# Variants of a helical minibinder against a DUF4351 protein

The surface covered by the binder is a long, mostly helical face of a DUF4351 domain-containing protein from Bacillota. It runs from a hydrophobic patch near the N-terminus, across a middle that mixes polar and aliphatic side chains, to a second patch bearing valine, leucine and phenylalanine. The 93-residue minibinder lays two helices along it.

Target sequence, possibly one domain of the full protein: MDQLFQRFENQGIEKGEAIGIEKTLKEQLKVKLGTISSPLEEKLTTTSLEKLNVLTLNIFNINSEEDVLKIIC

Starting binder: SSPSERARQRLIRKIQRLIASLKFQRGLFQNNLRTYQQNLVEGRRGAHEGPDPARGADDARKAKAFVPITKDVIAHLNGLIAYAQSLLAELKS

Structure prediction before any mutation:
Amino acid sequence: MDQLFQRFENQGIEKGEAIGIEKTLKEQLKVKLGTISSPLEEKLTTTSLEKLNVLTLNIFNINSEEDVLKIIC
Amino acid sequence: SSPSERARQRLIRKIQRLIASLKFQRGLFQNNLRTYQQNLVEGRRGAHEGPDPARGADDARKAKAFVPITKDVIAHLNGLIAYAQSLLAELKS
């Protein structure tokens, strides 16, 4: 039991989920907006999964960094 | 039930919730992928025969860039789901 729990924790699946999603959203935002500021990039790394989900649902409605901030702040 | 069995059941439930979260995330990006693929078709058609060909070409360009980005995260999430399902199967055996 403890070895399986340690394998689960050591795989970092939850962290891999968050990193993969935030990286994807950064790349999608760069396509939409051209560039994104360093403060916004940093804010995305500390944004909860729930808010990243809302951002993903609304990606087609994003036209500015302010639109992103209204979702993640 | 024993403390060890209760711990095992808690881990099973934790992994099940994670798989559900990963599948939900994958569903969001699968929906986005469908939309980008539709935008690519419509943008190319607009570029060819629409009233605003420059708008159509730009729509197609953006959609073409979005597709591989979105496919990559779906592939990533599929890998994480497979890992979590493998751990769940071992835990239930």

All structures here are models, and every effect on binding is predicted by evaluating them, with nothing measured. Each variant is made from the running best and compared with it, beginning with the starting binder.

## 1. Q25S

Q25S, in helix 1, is expected to enhance affinity greatly. The binder's Gln25 lies against target Ile21 and hydrogen-bonds to target Asn53. Serine gives up the Ile21 contact but bonds to both Asn53 and Glu17 of the target. Binder Phe24 now meets target Asn53 and binder Val73 reaches target Ile21, while binder Leu28 leaves target Leu57. A short polar side chain probably lets the helices settle better here. This variant becomes the running best.

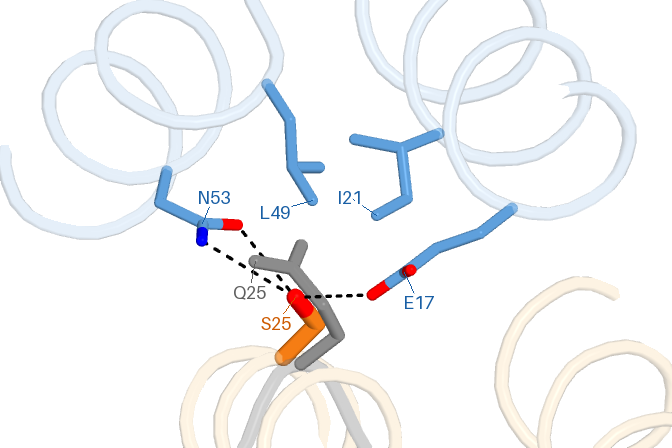
Q25S with target Glu17, Ile21, Leu49 and Asn53, showing the old side chain in gray, the new one in orange and target residues in blue. These views use one predicted model apiece and draw its polar contacts as dashes; a bond that most other predictions lack is treated as absent in the text.

## 2. S4N

With S4N, predicted affinity stays about the same. Binder Ser4, at the start of helix 1, has no consistent contact with the target, and asparagine only grazes target Met1. The position seems too peripheral for this exchange to matter, and serine stays.

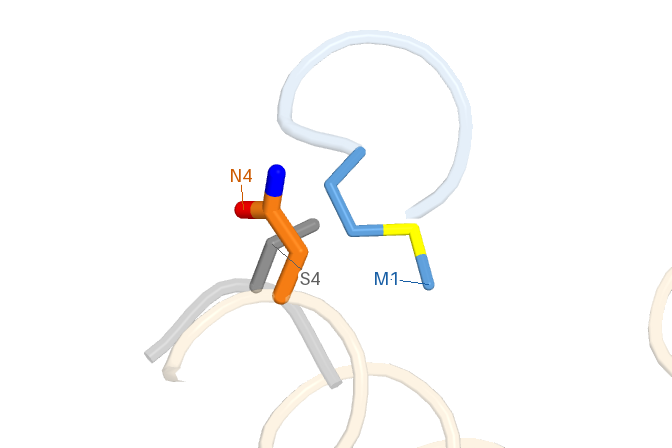
S4N beside target Met1.

## 3. F66L

The helix 2 mutation F66L is expected to enhance affinity. Binder Phe66 rests against target Gln28, Val31 and Lys32, and leucine keeps Gln28 and Val31. On helix 1, Tyr36 gains a hydrogen bond to target Gln28, Phe29 reaches target Leu25, and Leu28 recovers target Leu57. Removing the bulky ring may give the neighboring helix room to fit. F66L joins Q25S in the running best.

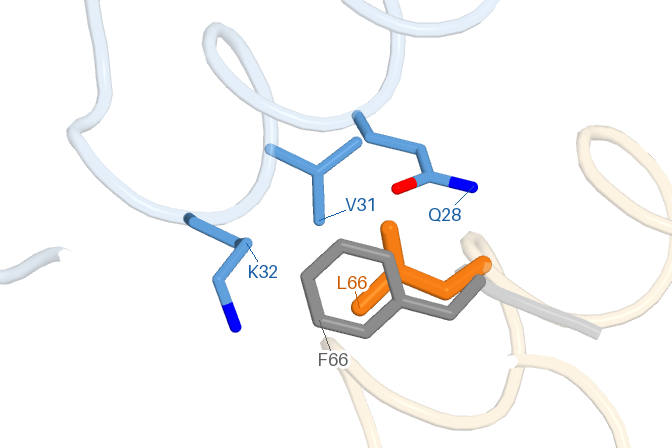
F66L with target Gln28, Val31 and Lys32.

## 4. K14R, Q30L, N32Q

Together, K14R, Q30L and N32Q in helix 1 are expected to leave affinity essentially unchanged. Binder Arg14 keeps lysine's contact with target Phe8 and forms salt bridges to target Glu9 and Glu14. Binder position 30 stays off the interface. Binder Gln32 retains the bond to the backbone of target Thr56, adds one to target Gln28, and touches target Ile59 and Phe60.

However, the helix 1 contacts that came with F66L disappear, so gains and losses may cancel. None of these mutations is kept.

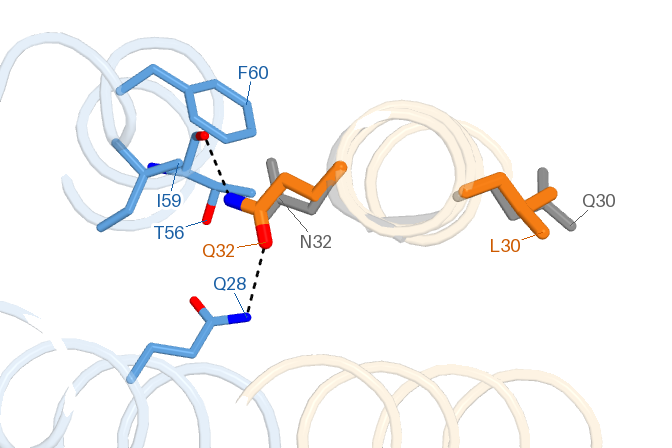
N32Q and Q30L, shown with target Gln28, Thr56, Ile59 and Phe60.

## 5. V73N

V73N makes little difference to predicted affinity. In helix 2, Val73 sits against target Thr24, and asparagine holds that contact while extending to target Gly20. Binder Asn32 also picks up a hydrogen bond to target Gln28. The site appears to tolerate a polar group without rewarding it, and the running best keeps valine.

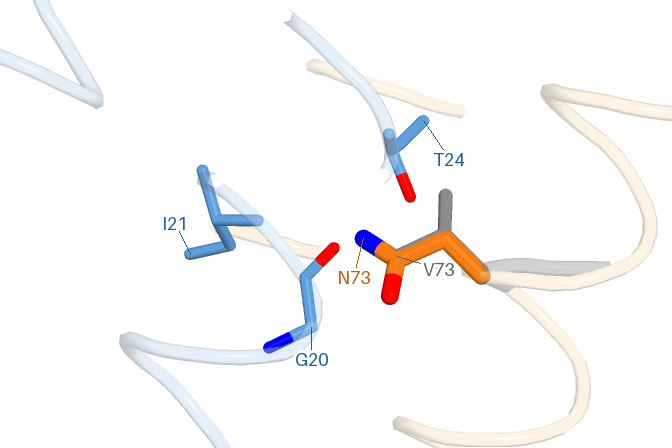
V73N with target Gly20, Ile21 and Thr24.

## 6. L28V, N32Q, T35I

No real shift in affinity is expected from L28V, N32Q and T35I, all in helix 1. The shorter Val28 still meets target Thr56 and Leu57 but no longer reaches Asn53. Binder Gln32 again adds target Gln28, Ile59 and Phe60, and binder Ile35 leans on Phe60 as threonine does.

Meanwhile, binder Ser21 loses its hydrogen bond to target Glu17, and binder Phe24 and Ser25 both let go of target Asn53. Losses in the middle may offset the gains at the end. The set is not carried forward.

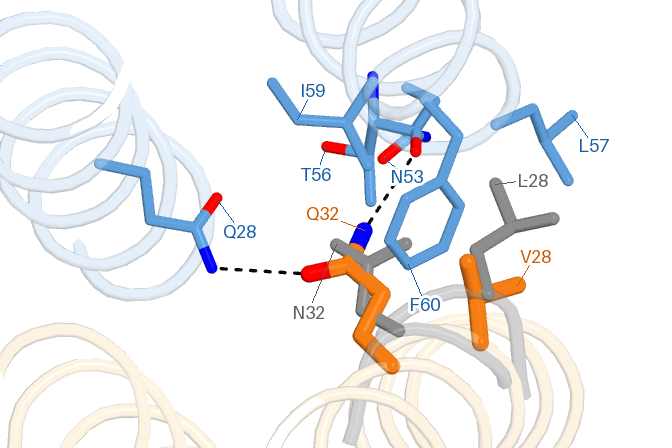
N32Q and L28V with target Gln28, Asn53, Thr56, Leu57, Ile59 and Phe60.

## 7. L87F

L87F is predicted to be about neutral for affinity. Leu87, late in helix 2, touches target Phe8, and the larger ring also spans target Arg7 and Gln11. In exchange, binder Lys14, Glu90 and Leu91 lose their contacts with target Phe8, Leu4 and Met1, respectively. The ring may be gaining surface at its neighbors' expense. The running best is unchanged.

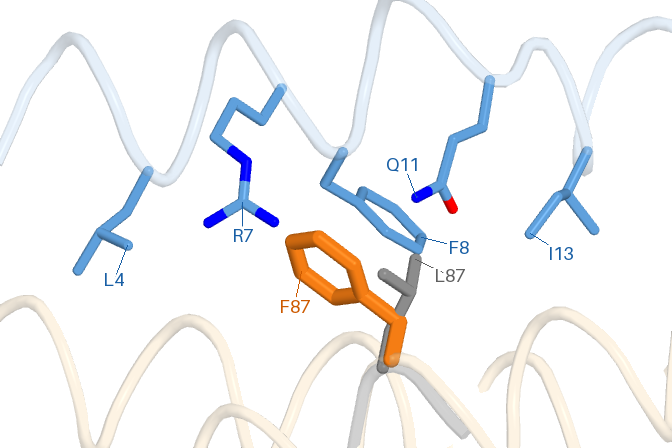
L87F among target Leu4, Arg7, Phe8, Gln11 and Ile13.

## 8. L11V, L18I, F29N

Affinity is expected to hold steady with L11V, L18I and F29N in helix 1. Binder Val11 keeps target Phe5 but loses Phe8, while binder Ile18 has the same partners as leucine. Binder Phe29 covers target Ile21, Thr24, Leu25 and Thr56, whereas asparagine merely brushes Thr56.

Binder Ile69 and Val73 gain contact with target Thr24 and Ile21, which might compensate, but the contacts do not fully explain why losing the ring costs so little. These mutations are left behind.

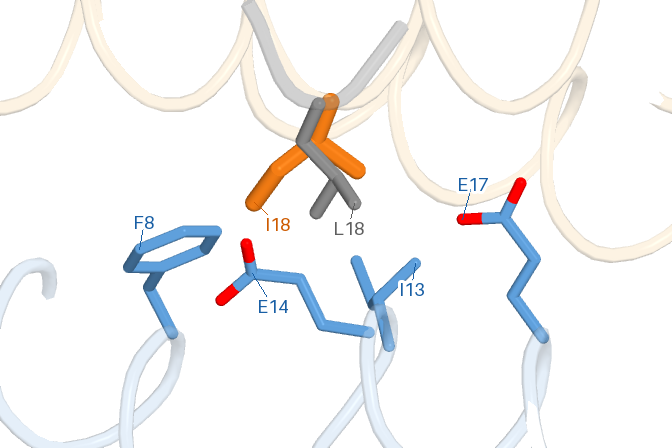
L18I with target Phe8, Ile13, Glu14 and Glu17.

## 9. Y83F

Y83F leaves predicted affinity about where it is. Either ring at this helix 2 position lies against target Gln11 and Ile13, and no other contact changes. The hydroxyl apparently contributes little, and the mutation is not adopted.

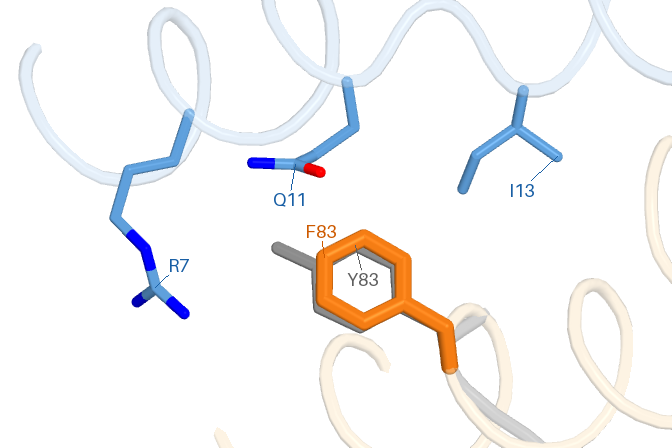
Y83F with target Arg7, Gln11 and Ile13.

## 10. L28D, Y36H, N39R

The combination of L28D, Y36H and N39R is expected to reduce affinity sharply. In helix 1 of the running best, Leu28 nestles against target Asn53, Thr56 and Leu57. Binder Tyr36 bonds to target Gln28 and contacts target Phe60, which binder Asn39 only skims.

The variant cannot be placed reliably on the target, so its contacts are unknown. Burying a charged aspartate in place of leucine is a plausible cost, as is losing the tyrosine, but the effects cannot be separated. The running best stands.

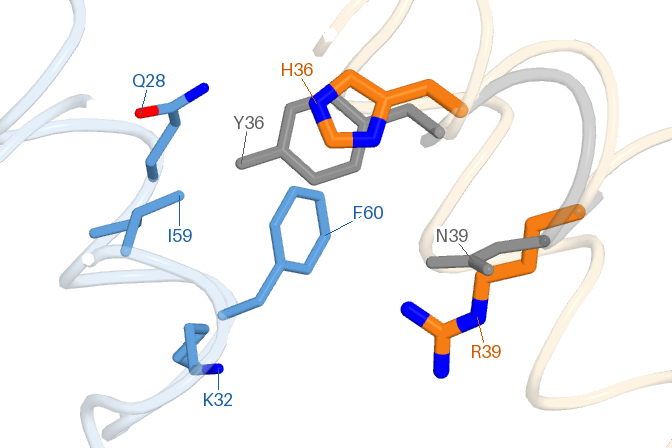
Y36H and N39R with target Gln28, Lys32, Ile59 and Phe60.

## 11. R8I

R8I is expected to have no appreciable effect on affinity. Arginine and isoleucine both touch target Met1 from this early turn of helix 1, although binder Leu91 loses Met1 in the variant. The contact does not seem to need a positive charge. Arginine is retained.

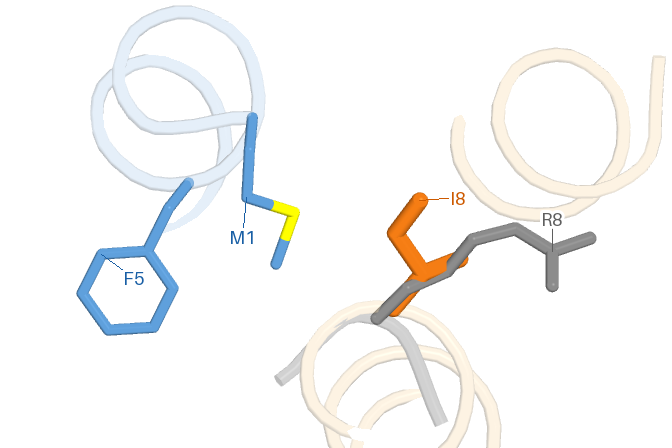
R8I with target Met1 and Phe5.

## 12. E90D

Predicted affinity hardly moves with E90D. Near the end of helix 2, Glu90 forms a salt bridge with target Arg7 and touches target Leu4. Aspartate, one methylene shorter, preserves the charge pair but loses Leu4, suggesting that this contact is minor. Glutamate stays.

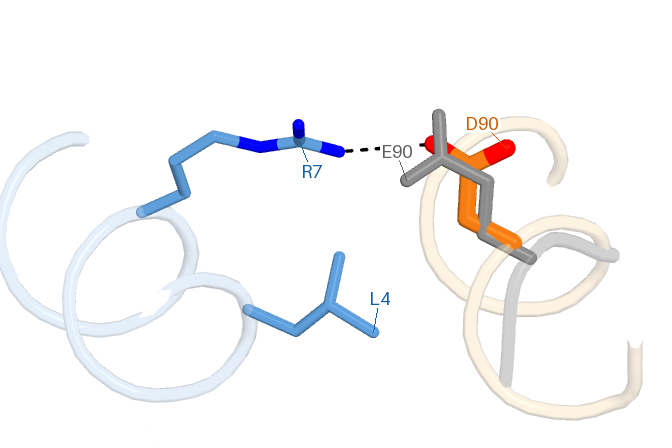
E90D with target Leu4 and Arg7.

## 13. N32I, Y36T, E90Y

N32I, Y36T and E90Y are together expected to reduce affinity. In helix 1, Ile32 meets target Ile59 and Phe60, but its side chain cannot make asparagine's hydrogen bond to the backbone of target Thr56. Binder Thr36 loses tyrosine's bond to target Gln28 and scarcely reaches Phe60. In helix 2, Tyr90 gives up the salt bridge to target Arg7 and finds no lasting partner.

The added nonpolar contacts probably fail to repay these polar losses, though no single mutation can be blamed. The variant is dropped.

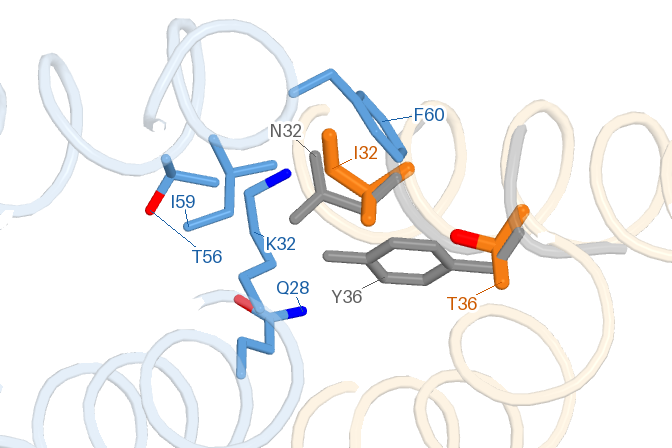
N32I and Y36T with target Gln28, Lys32, Thr56, Ile59 and Phe60.

## 14. V73E

For V73E, the expected affinity is similar to that of the running best. Where valine touches only target Thr24, glutamate stretches from helix 2 across target Gly20, Ile21 and Thr24, hydrogen-bonding to Thr24 and the Ile21 backbone. Binder His76 loses its bond to the backbone of target Gly16, and binder Phe29 leaves target Leu25. These losses, with the cost of stripping water from a carboxylate, may balance the gains. Valine remains.

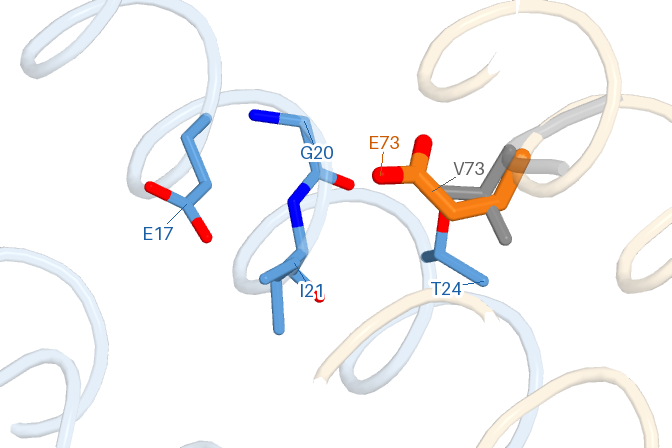
V73E with target Glu17, Gly20, Ile21 and Thr24.

## 15. A65E

A65E is expected neither to enhance nor to reduce affinity noticeably. Both side chains contact target Val31 from helix 2, and the new charge finds no salt-bridge partner on the target. Binder Asn32 gains a bond to target Gln28 without evident benefit, and alanine is kept.

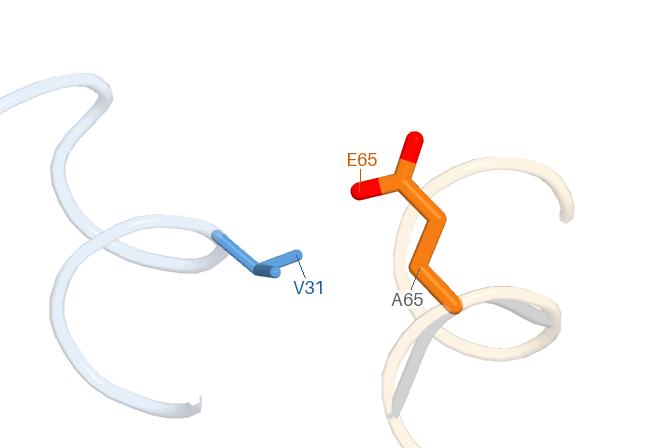
A65E beside target Val31.

## 16. K62M

Modelled affinity is much the same with K62M. Lys62 in helix 2 lies on target Val31, and methionine adds a contact with target Lys32. Removing a positive charge near a lysine could help in principle, but this edge may be too exposed to water for it to matter. The mutation is not taken up.

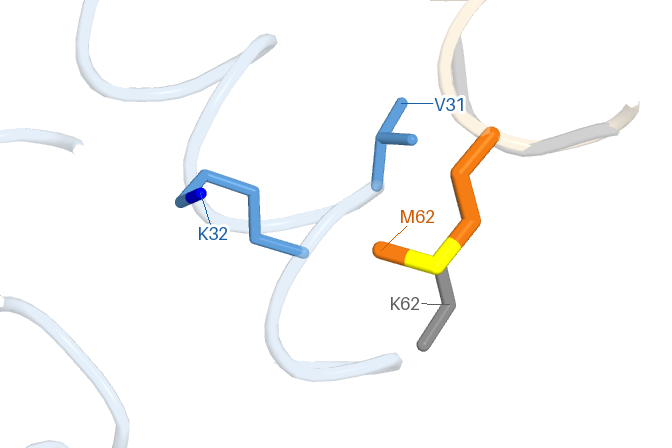
K62M with target Val31 and Lys32.

## 17. Y83L, L87F, L91A

Y83L, L87F and L91A, on successive turns of helix 2, are expected to enhance affinity. Binder Leu83 keeps tyrosine's contacts with target Gln11 and Ile13. Binder Phe87 extends beyond target Phe8 to Leu4, Arg7 and Gln11. Binder Ala91 gives up target Met1 and only grazes target Leu4, which binder Leu11 now reaches.

Since L87F alone is neutral in variant 7, smaller neighbors may be giving the ring room to settle, although Y83L and L91A are not tested separately. All three mutations are carried forward.

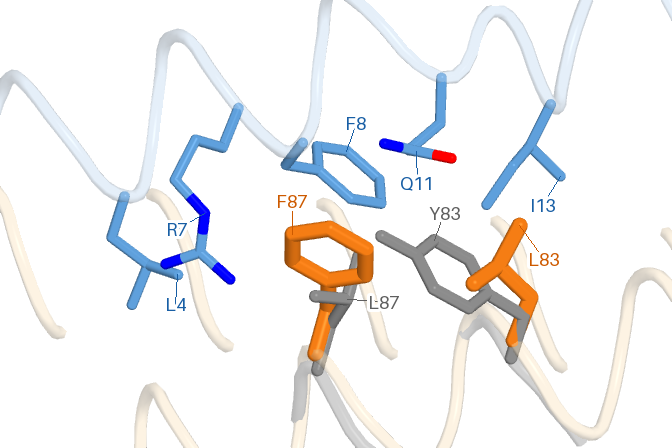
L87F and Y83L with target Leu4, Arg7, Phe8, Gln11 and Ile13.

## The final design

Variant 17 is the best overall. It carries Q25S, F66L, Y83L, L87F and L91A, which together are expected to enhance affinity greatly over the start.

Final binder: SSPSERARQRLIRKIQRLIASLKFSRGLFQNNLRTYQQNLVEGRRGAHEGPDPARGADDARKAKALVPITKDVIAHLNGLIALAQSFLAEAKS

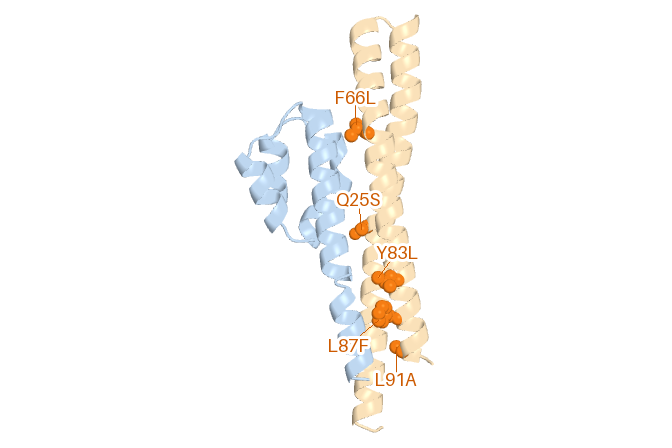
The final complex, with the target in pale blue, the binder in pale orange and side chains that differ from the start as orange spheres.

## What this target wants from a binder

In the middle of the interface, the predictions most clearly favor a small hydrogen-bonding residue at binder position 25, where serine links target Glu17 and Asn53. Beside target Gln28 and Val31, they prefer leucine to phenylalanine at binder position 66.

Around target Leu4, Phe8 and Ile13, the favored surface is hydrophobic: binder Leu11, Ile15 and Leu18, with Phe87 flanked by the smaller Leu83 and Ala91. Either acidic residue at binder position 90 pairs with target Arg7. At the opposite end, the favored design keeps binder Leu28 against target Leu57, an amide at binder position 32 for the backbone of target Thr56, and binder Tyr36 against target Gln28 and Phe60.

The predictions argue against combinations that bring charge into this last patch or strip its hydrogen bonds. Both unfavorable variants replace binder Tyr36, though always alongside other mutations. The substitutions tried at binder positions 4, 8, 62, 65 and 73 change little, even when they add contacts. Overall, the predictions favor side chains sized so that their neighbors can also fit against the target.